Researcher: The surface in question spans helices, strands and connecting loops of the UPF0250 protein C8D91_1698, from Pseudomonadota, and mixes charged, polar and hydrophobic side chains. The binder is a nanobody, numbered sequentially rather than by an antibody scheme.

Target: MIEMTDDIKEPNGFEFPCEYPVKAMGPNTDEFVKKITELVRQHAPEVSSNSVHSRVSSTGKYISVTVLVYAHSRNHLINIYQDLRADKEVVWTL

Starting binder: QVQLVESGGGVVQPGRSLRLSCAASGSISNIVVMGWYRQAPGKQRELVASIAISNSSTNYADSVKGRFTISRDNSKNTMYLQMNSLKPEDTAVYYCYAIKRKSGGSSGRGFSPYWGQGTQVTVSS

Predicted complex (target, then binder):
Amino acid sequence: MIEMTDDIKEPNGFEFPCEYPVKAMGPNTDEFVKKITELVRQHAPEVSSNSVHSRVSSTGKYISVTVLVYAHSRNHLINIYQDLRADKEVVWTL
Amino acid sequence: QVQLVESGGGVVQPGRSLRLSCAASGSISNIVVMGWYRQAPGKQRELVASIAISNSSTNYADSVKGRFTISRDNSKNTMYLQMNSLKPEDTAVYYCYAIKRKSGGSSGRGFSPYWGQGTQVTVSS
Repeated sequence: MIEMTDDIKEPNGFEFPCEYPVKAMGPNTDEFVKKITELVRQHAPEVSSNSVHSRVSSTGKYISVTVLVYAHSRNHLINIYQDLRADKEVVWTL
Repeated sequence: QVQLVESGGGVVQPGRSLRLSCAASGSISNIVVMGWYRQAPGKQRELVASIAISNSSTNYADSVKGRFTISRDNSKNTMYLQMNSLKPEDTAVYYCYAIKRKSGGSSGRGFSPYWGQGTQVTVSS
């Protein structure tokens, strides 16, 4: 059985459609969390505030934003991550 | 619960059109996305088209862009797939699906999928 958490996605059970936790890290600001949420919502309009988690890094300097989406294909995810990686404030994605 | 009933499938010649319908009934509040998947024999199920309920934004597989159109009639809780310029590669069972946001306040983060029984589309000369 695959158990999904904010930080873990099992690659073997990866069949579409599926729930997928899209993650991006950047500055620890409310504005960054809102920006990531809106970037993801452009591809996944089902996203609401209930779909979003964030976790502050151990130093407090960065925040990891997780947005739960219902991914309908690999290309769907690729397109989301392309937009996230294009953002100047995003330091990494997972 | 949500019940989805597809109709409109059939056998057609290449280059012809079909229109699929998907009627949703039951507990249909909190549906956030509706759409179509298809599955040909021996292949994985693949997205065809989806439409977001909140803003009517659409998404299409590359293989159907420009030929298929998804639409919705809000007054009838019915979704449509207009399939033009059909090709033999479009032969598949087409499944209507709906995504409902799980309820439960702050614990309602996830999504629940619902599927119709499928309708066969066969494109053959």

Modeller: Every structure and binding effect here is a model's prediction, not an experimental finding. The starting binder has no reliable pose on the target, so its contacts are unknown.

Researcher: The first step makes p.Gly104Ser, p.Gly110Ser and p.Pro113Leu in the binder's CDR3 loop. Is this variant worse at binding than the start?

Modeller: Yes, it is predicted to be worse. It has no dependable pose either, so contacts cannot explain why. The start remains the running best.

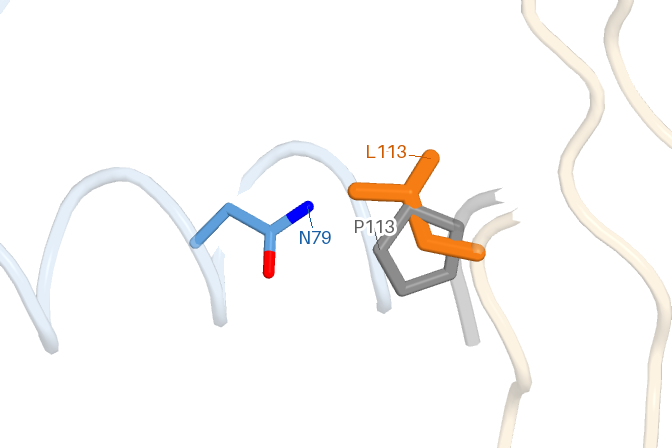
The p.Pro113Leu edit with target Asn79, the old binder laid onto the new pose (old side chain gray, new one orange, target residues blue). Here and below, any dashes link polar atoms that lie close in one sampled model; the text follows the consensus of the predictions, so the two can differ.

Researcher: Tell me whether p.Ser54Arg in CDR2, with p.Ile99Pro in CDR3, leaves binding better or worse.

Modeller: Worse, by prediction, and still without a settled pose. Proline restricts the backbone and might distort CDR3, but either edit could be responsible.

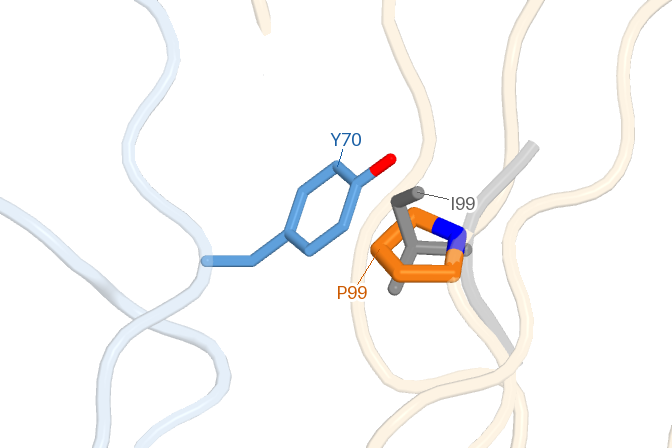
The p.Ile99Pro edit with target Tyr70.

Researcher: What do p.Arg101Asp and p.Phe111Tyr, both in CDR3, do to affinity?

Modeller: They raise predicted affinity and are carried forward. A pose emerges in which binder Tyr111 lies against target Glu19, Glu46, Leu68, Val69 and Tyr70. Its backbone hydrogen-bonds to target Glu19, and its side chain to target Ser51 and the Leu68 backbone. Binder Asp101 only grazes target Ser48 and Asn50. The ring looks like an anchor, though this step cannot apportion the gain.

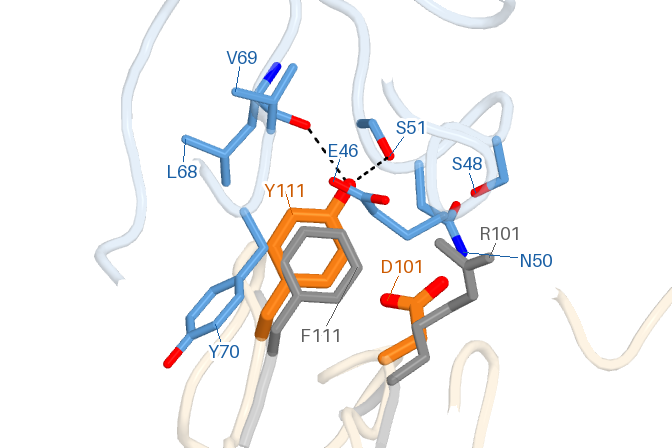
The p.Phe111Tyr and p.Arg101Asp edits with target Glu46, Asn50, Ser51, Leu68 and Tyr70.

Researcher: Next come p.Val32Leu in CDR1 and p.Ala52Gly and p.Ser57Tyr in CDR2. Val32 rests on target Glu46 and Ala52 on target Pro45, while Ser57 has no lasting contact. Is this variant worse than the running best?

Modeller: No, it is predicted to bind better, and all three edits stay. Leu32 keeps the Glu46 contact and Gly52 eases away from Pro45. Tyr57 hydrogen-bonds to target Glu38 and lies against it, Arg41, Gln42 and Pro45. Binder Asn55 also gains a hydrogen bond to the target's Pro45 backbone, and binder Asp101 gains one to target Asn50. Covering the helix with a ring plausibly helps, but no edit is isolated.

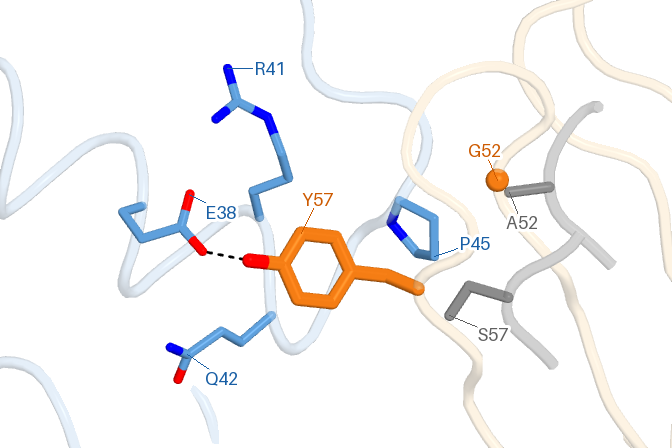
The p.Ser57Tyr and p.Ala52Gly edits with target Glu38, Arg41, Gln42 and Pro45.

Researcher: The edit p.Tyr111Phe removes the hydroxyl that bonds to target Ser51 and Leu68. Does that leave binding better or worse?

Modeller: Neither; predicted binding is about equal, and Tyr111 stays. Phenylalanine loses those bonds but retains the packing and the backbone bond to target Glu19, so the ring seems to matter more than the hydroxyl. That hints that Asp101 contributed to the earlier gain, although the background has since changed.

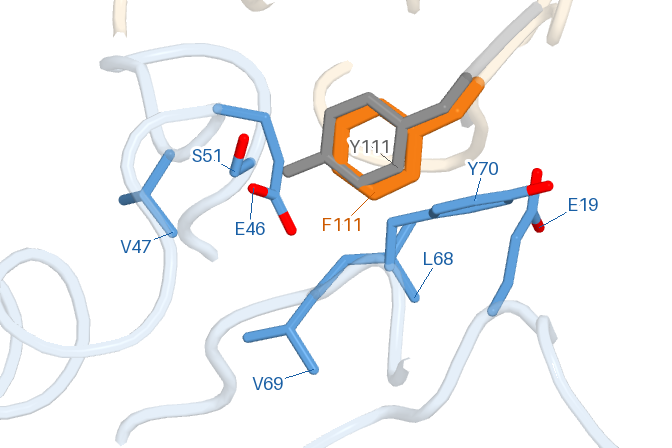
The p.Tyr111Phe edit with target Glu19, Ser51, Leu68 and Tyr70.

Researcher: What does p.Tyr111Arg do to affinity, replacing the ring that lies between target Glu19, Glu46 and the Leu68 to Tyr70 strand?

Modeller: It lowers predicted affinity. Arginine hydrogen-bonds to target Ser51 and the Glu46 backbone, but the packing and the bond to Glu19 disappear. Despite the nearby acids, a flexible positive side chain seems a poor substitute for a flat ring.

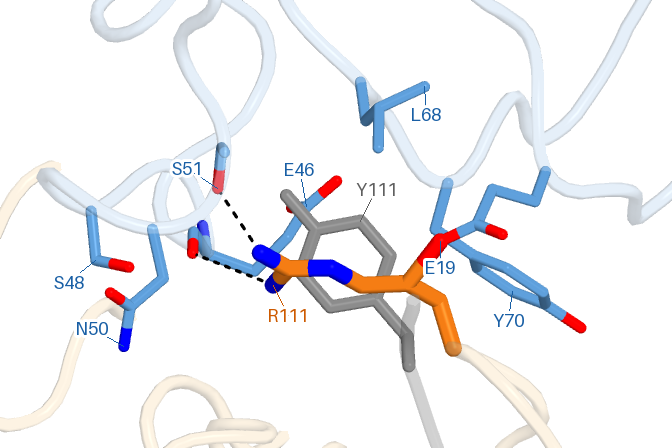
The p.Tyr111Arg edit with target Glu19, Glu46, Ser51 and Tyr70.

Researcher: Now take p.Tyr57Met, p.Gly110Asp and p.Tyr111His. Tyr57 covers the target helix around Glu38, Gly110 brushes target Glu19 and Leu68, and Tyr111 sits on the strand. Is this variant worse?

Modeller: Yes, far worse in the prediction, with no trustworthy pose. Both tyrosines are gone, and Asp110 might repel target Glu19, but those effects cannot be separated.

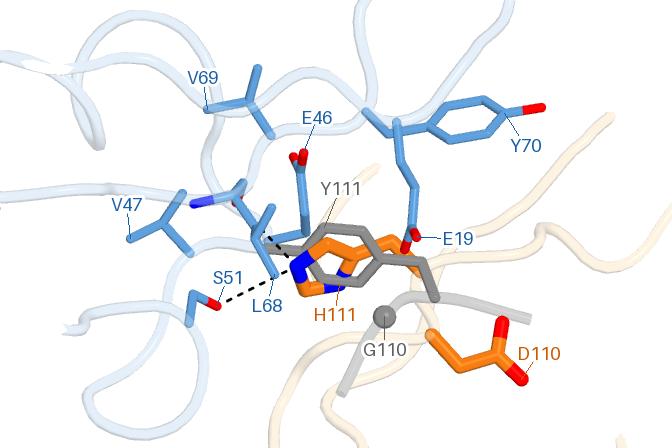
The p.Tyr111His and p.Gly110Asp edits with target Glu19, Glu46, Leu68 and Tyr70.

Researcher: Binder Val33, in CDR1, sits against target Pro45 and Glu46. Tell me whether p.Val33Tyr leaves binding better or worse.

Modeller: Far worse, as modelled, and the binder no longer has a clear placement. There is probably too little room for a large ring against that target loop.

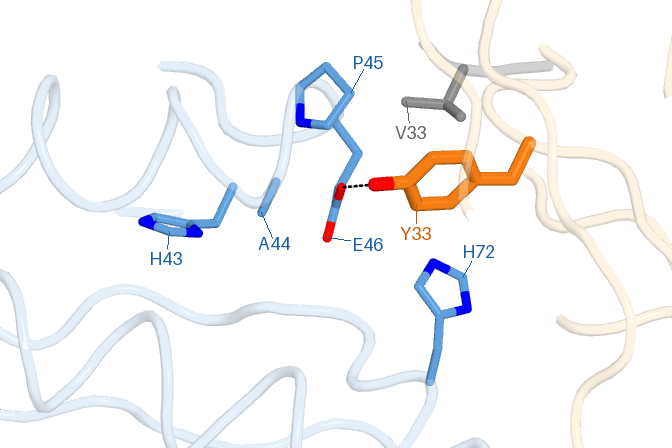
The p.Val33Tyr edit with target His43, Pro45, Glu46 and His72.

Researcher: What do p.Ile99Val, p.Arg109Trp and p.Tyr111Trp do to affinity? Ile99 touches target Tyr70, Arg109 lies against target His53 and hydrogen-bonds to it, and Tyr111 holds its strand contacts.

Modeller: They lower predicted affinity sharply, leaving no reliable pose. Two tryptophans may crowd CDR3, though shortening Ile99 could also contribute.

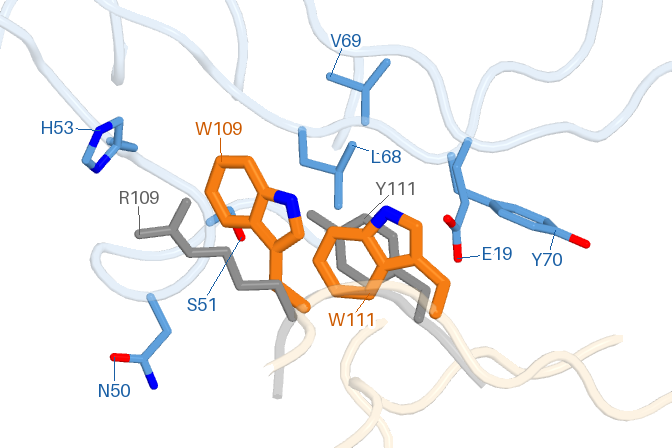
The p.Tyr111Trp and p.Arg109Trp edits with target Glu19, His53, Leu68 and Tyr70.

Researcher: With p.Ser103Tyr, p.Arg109Ser and p.Tyr111Lys, the same His53 and strand contacts on the target are involved, while binder Ser103 has no regular partner. Is the variant worse?

Modeller: Yes, it is expected to bind far worse, and its pose is uncertain. Lysine at 111 may share arginine's difficulty in replacing the ring, but the accompanying edits cloud that reading.

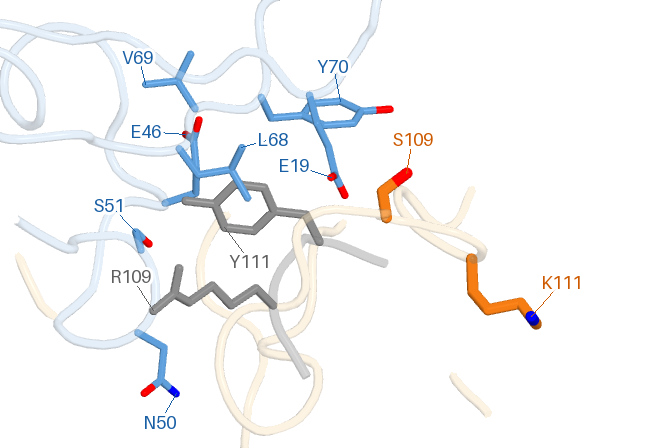
The p.Tyr111Lys and p.Arg109Ser edits, laid onto the earlier design's pose, with target Glu19, Glu46, Leu68 and Tyr70.

Researcher: Do p.Arg109Thr and p.Tyr111Leu, again facing target His53 and the strand, leave binding better or worse?

Modeller: Worse, by prediction. Thr109 loses His53 and merely skims target Leu68. Leu111 keeps the backbone bond to target Glu19 and much of the packing, but loses target Glu46 and the hydroxyl's bonds. Leucine may fill the site less fully than a ring, though the loss at 109 could matter too.

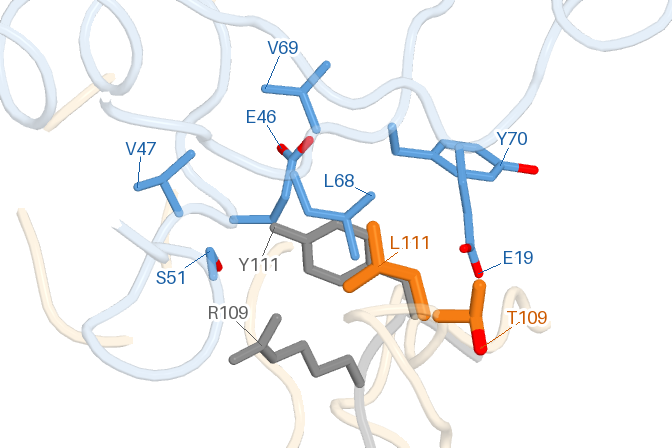
The p.Tyr111Leu and p.Arg109Thr edits with target Glu19, Glu46, Leu68 and Tyr70.

Researcher: Binder Gly110 hardly reaches target Glu19 and Leu68. What does p.Gly110Leu do to affinity?

Modeller: It raises predicted affinity and joins the running best. Leu110 nestles against target Asn50, Ser51 and Leu68, and its backbone hydrogen-bonds to target Glu19. Binder Asn59 also comes to rest on target Pro45. Leucine probably covers surface that glycine leaves open, and it may steady the loop.

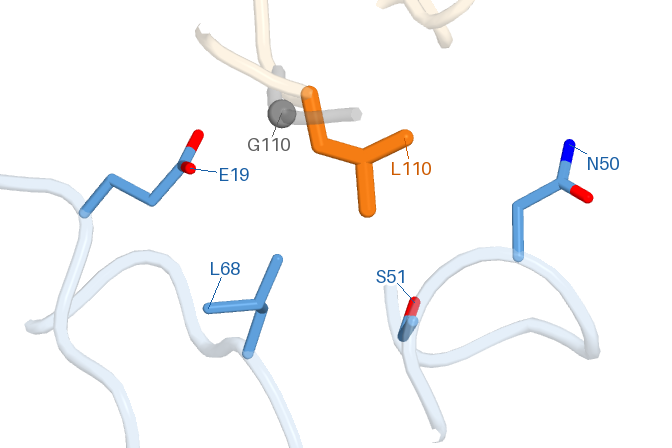
The p.Gly110Leu edit with target Glu19, Asn50, Ser51 and Leu68.

Researcher: Binder Tyr97, at the start of CDR3, leans on target His72. Is the p.Tyr97Ala variant worse than the running best?

Modeller: Yes, predicted binding is worse. Alanine makes no lasting contact, and binder framework residue Tyr37 loses its hydrogen bond to His72 as well. The two tyrosines seem to hold that histidine jointly.

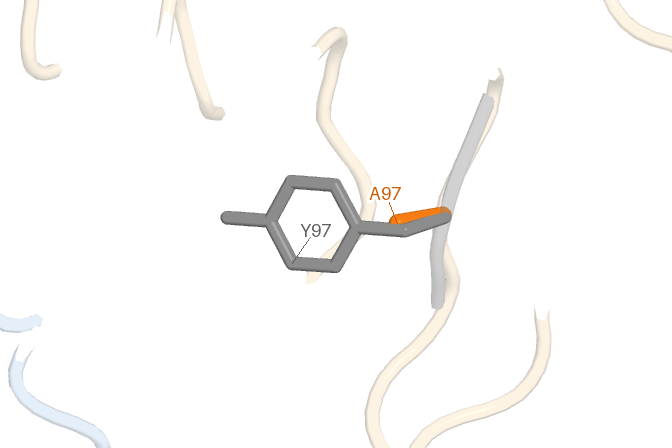
The p.Tyr97Ala edit, the old binder laid onto the new pose, with no target residue near enough to draw.

Researcher: Consider p.Asn55His, p.Tyr57Arg and p.Arg109Lys. Asn55 bonds to the target's Pro45 backbone, Tyr57 lies on target Arg41, Gln42 and Pro45, and Arg109 now just grazes target Glu19. Better or worse?

Modeller: Worse, as computed. His55 keeps the backbone bond and touches target Arg41 and Pro45, while Lys109 rests on Glu19. Arg57 forms a salt bridge with target Glu38 and retains Arg41, but gives up Gln42 and Pro45. The new charge pair may not repay the lost ring packing, although no single edit can be blamed.

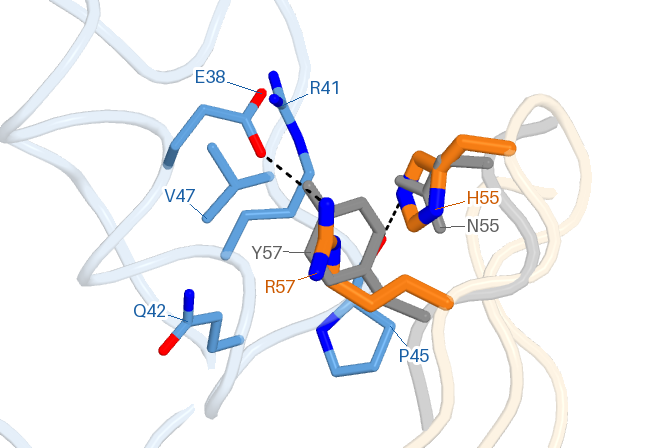
The p.Tyr57Arg and p.Asn55His edits with target Glu38, Arg41, Gln42 and Pro45.

Researcher: Starting from those same contacts with target Pro45 and Glu19, what do p.Asn55Gly and p.Arg109Gly do to affinity?

Modeller: They lower modelled affinity. Gly55 loses the bond to Pro45, while Gly109 still brushes Glu19. The missing bond, or the flexibility that glycine adds to both loops, could account for it.

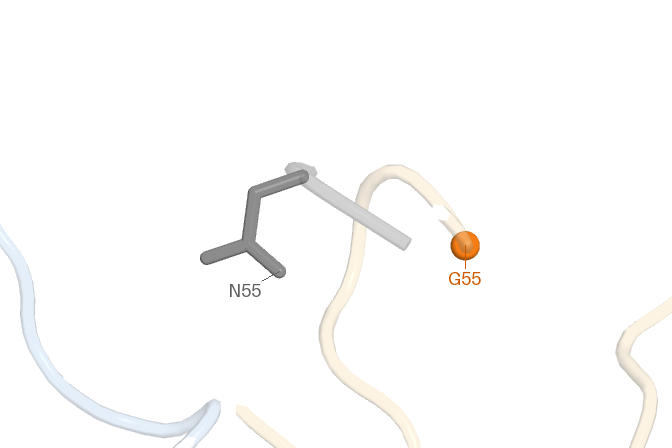
The p.Asn55Gly edit, the old binder laid onto the new pose, with no target residue within drawing range.

Researcher: Next are p.Leu32Ile, p.Asp101Gly and p.Leu110Tyr. Leu32 touches target Glu46, Asp101 bonds to target Asn50, and Leu110 covers target Asn50, Ser51 and Leu68. Is this variant worse?

Modeller: Yes, it is predicted to bind worse. Ile32 keeps its contact, but Gly101 loses the bond, and Tyr110 loses Ser51 while keeping its other partners. Binder Tyr57 gains packing against target Glu38. A looser hold around target Asn50 and Ser51 is a plausible cause.

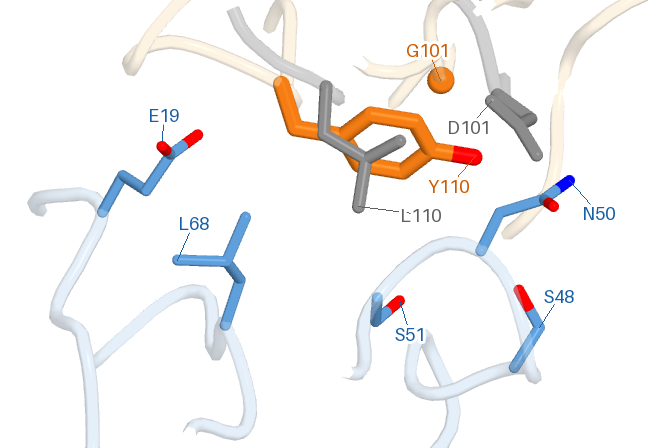
The p.Leu110Tyr and p.Asp101Gly edits with target Glu19, Asn50, Ser51 and Leu68.

Researcher: Binder Val33 now rests only on target Glu46. Tell me whether p.Val33Ala leaves binding better or worse.

Modeller: Better, by prediction, and the edit is kept. Alanine touches the same residue, so the contacts do not explain the gain. Together with the tyrosine result, it suggests a tight spot where a smaller side chain sits more easily.

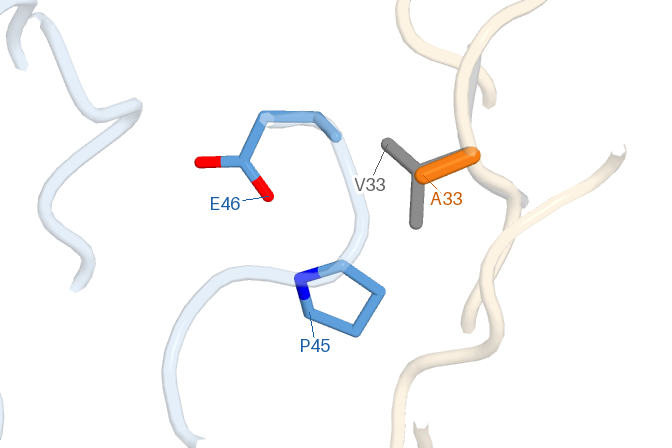
The p.Val33Ala edit with target Pro45 and Glu46.

Researcher: Binder Pro113, in CDR3, lies against target Tyr70. What does p.Pro113Ala do to affinity?

Modeller: Nothing meaningful; predicted affinity holds steady, and Pro113 stays. Alanine also reaches Tyr70, so proline's rigidity appears dispensable here.

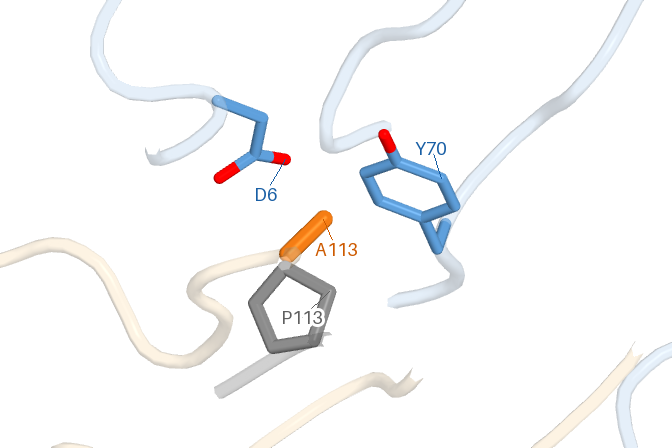
The p.Pro113Ala edit with target Asp6 and Tyr70.

Researcher: Its neighbour Ser112 has no consistent contact with the target. Is the p.Ser112Ala variant worse at binding?

Modeller: No, the two are predicted to be comparable, and Ser112 stays. Alanine finds no partner either, which suggests that the hydroxyl contributes little.

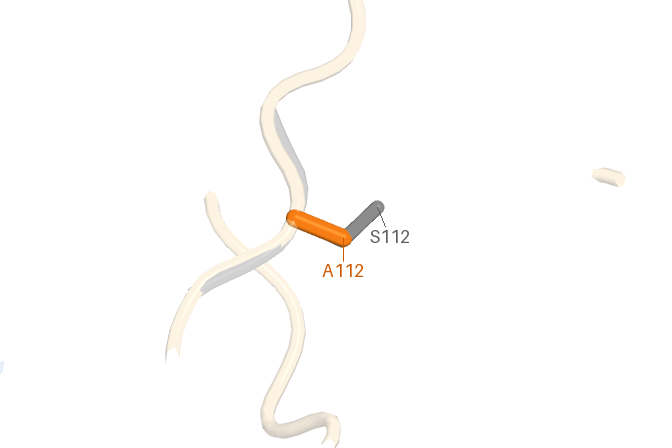
The p.Ser112Ala edit, with no target residue close enough to show.

Researcher: Which design is best overall?

Modeller: The one carrying p.Val32Leu, p.Val33Ala, p.Ala52Gly, p.Ser57Tyr, p.Arg101Asp, p.Gly110Leu and p.Phe111Tyr. It is predicted to bind far better than the start, with moderate confidence in its interface.

Final binder: QVQLVESGGGVVQPGRSLRLSCAASGSISNILAMGWYRQAPGKQRELVASIGISNSYTNYADSVKGRFTISRDNSKNTMYLQMNSLKPEDTAVYYCYAIKDKSGGSSGRLYSPYWGQGTQVTVSS

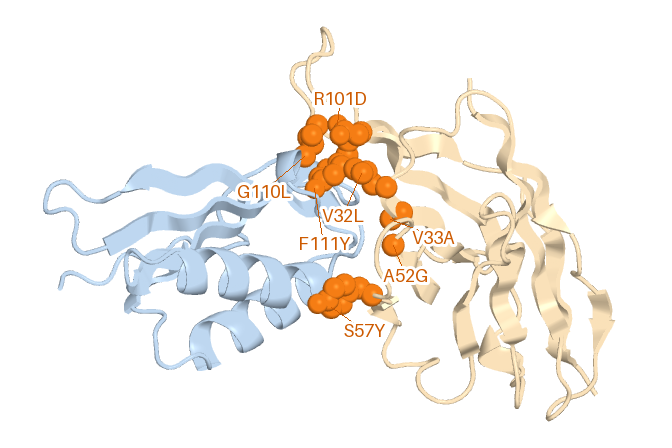
The whole final complex, target pale blue and binder pale orange, with side chains that differ from the start as orange spheres.

Researcher: What does this target want from a binder?

Modeller: The predictions favor tyrosine or phenylalanine at binder position 111, lying on the target's Leu68 to Tyr70 strand, with leucine beside it at 110 and both backbones bonding to target Glu19. They favor a small side chain at binder position 33, against target Glu46, and keeping binder Tyr97, which joins framework Tyr37 and Leu47 around target His72.

Binder Tyr57 on the target helix and binder Asp101 at target Asn50 also look useful, though their support comes from combined edits. The final interface is rounded out by binder Asn59 and Ser103, hydrogen-bonding to the target's His43 backbone and Asn50 respectively, and by binder Ile99 and Pro113 against target Tyr70. Alanine is tolerated at binder positions 112 and 113.

In the binder, the predictions argue against a bulky ring at 33, arginine at 111 and trimming 97 to alanine. More tentatively, they disfavor histidine, tryptophan, lysine or leucine at 111, glycine in place of the polar residues at 55 and 101, and trading the ring at 57 for a salt bridge.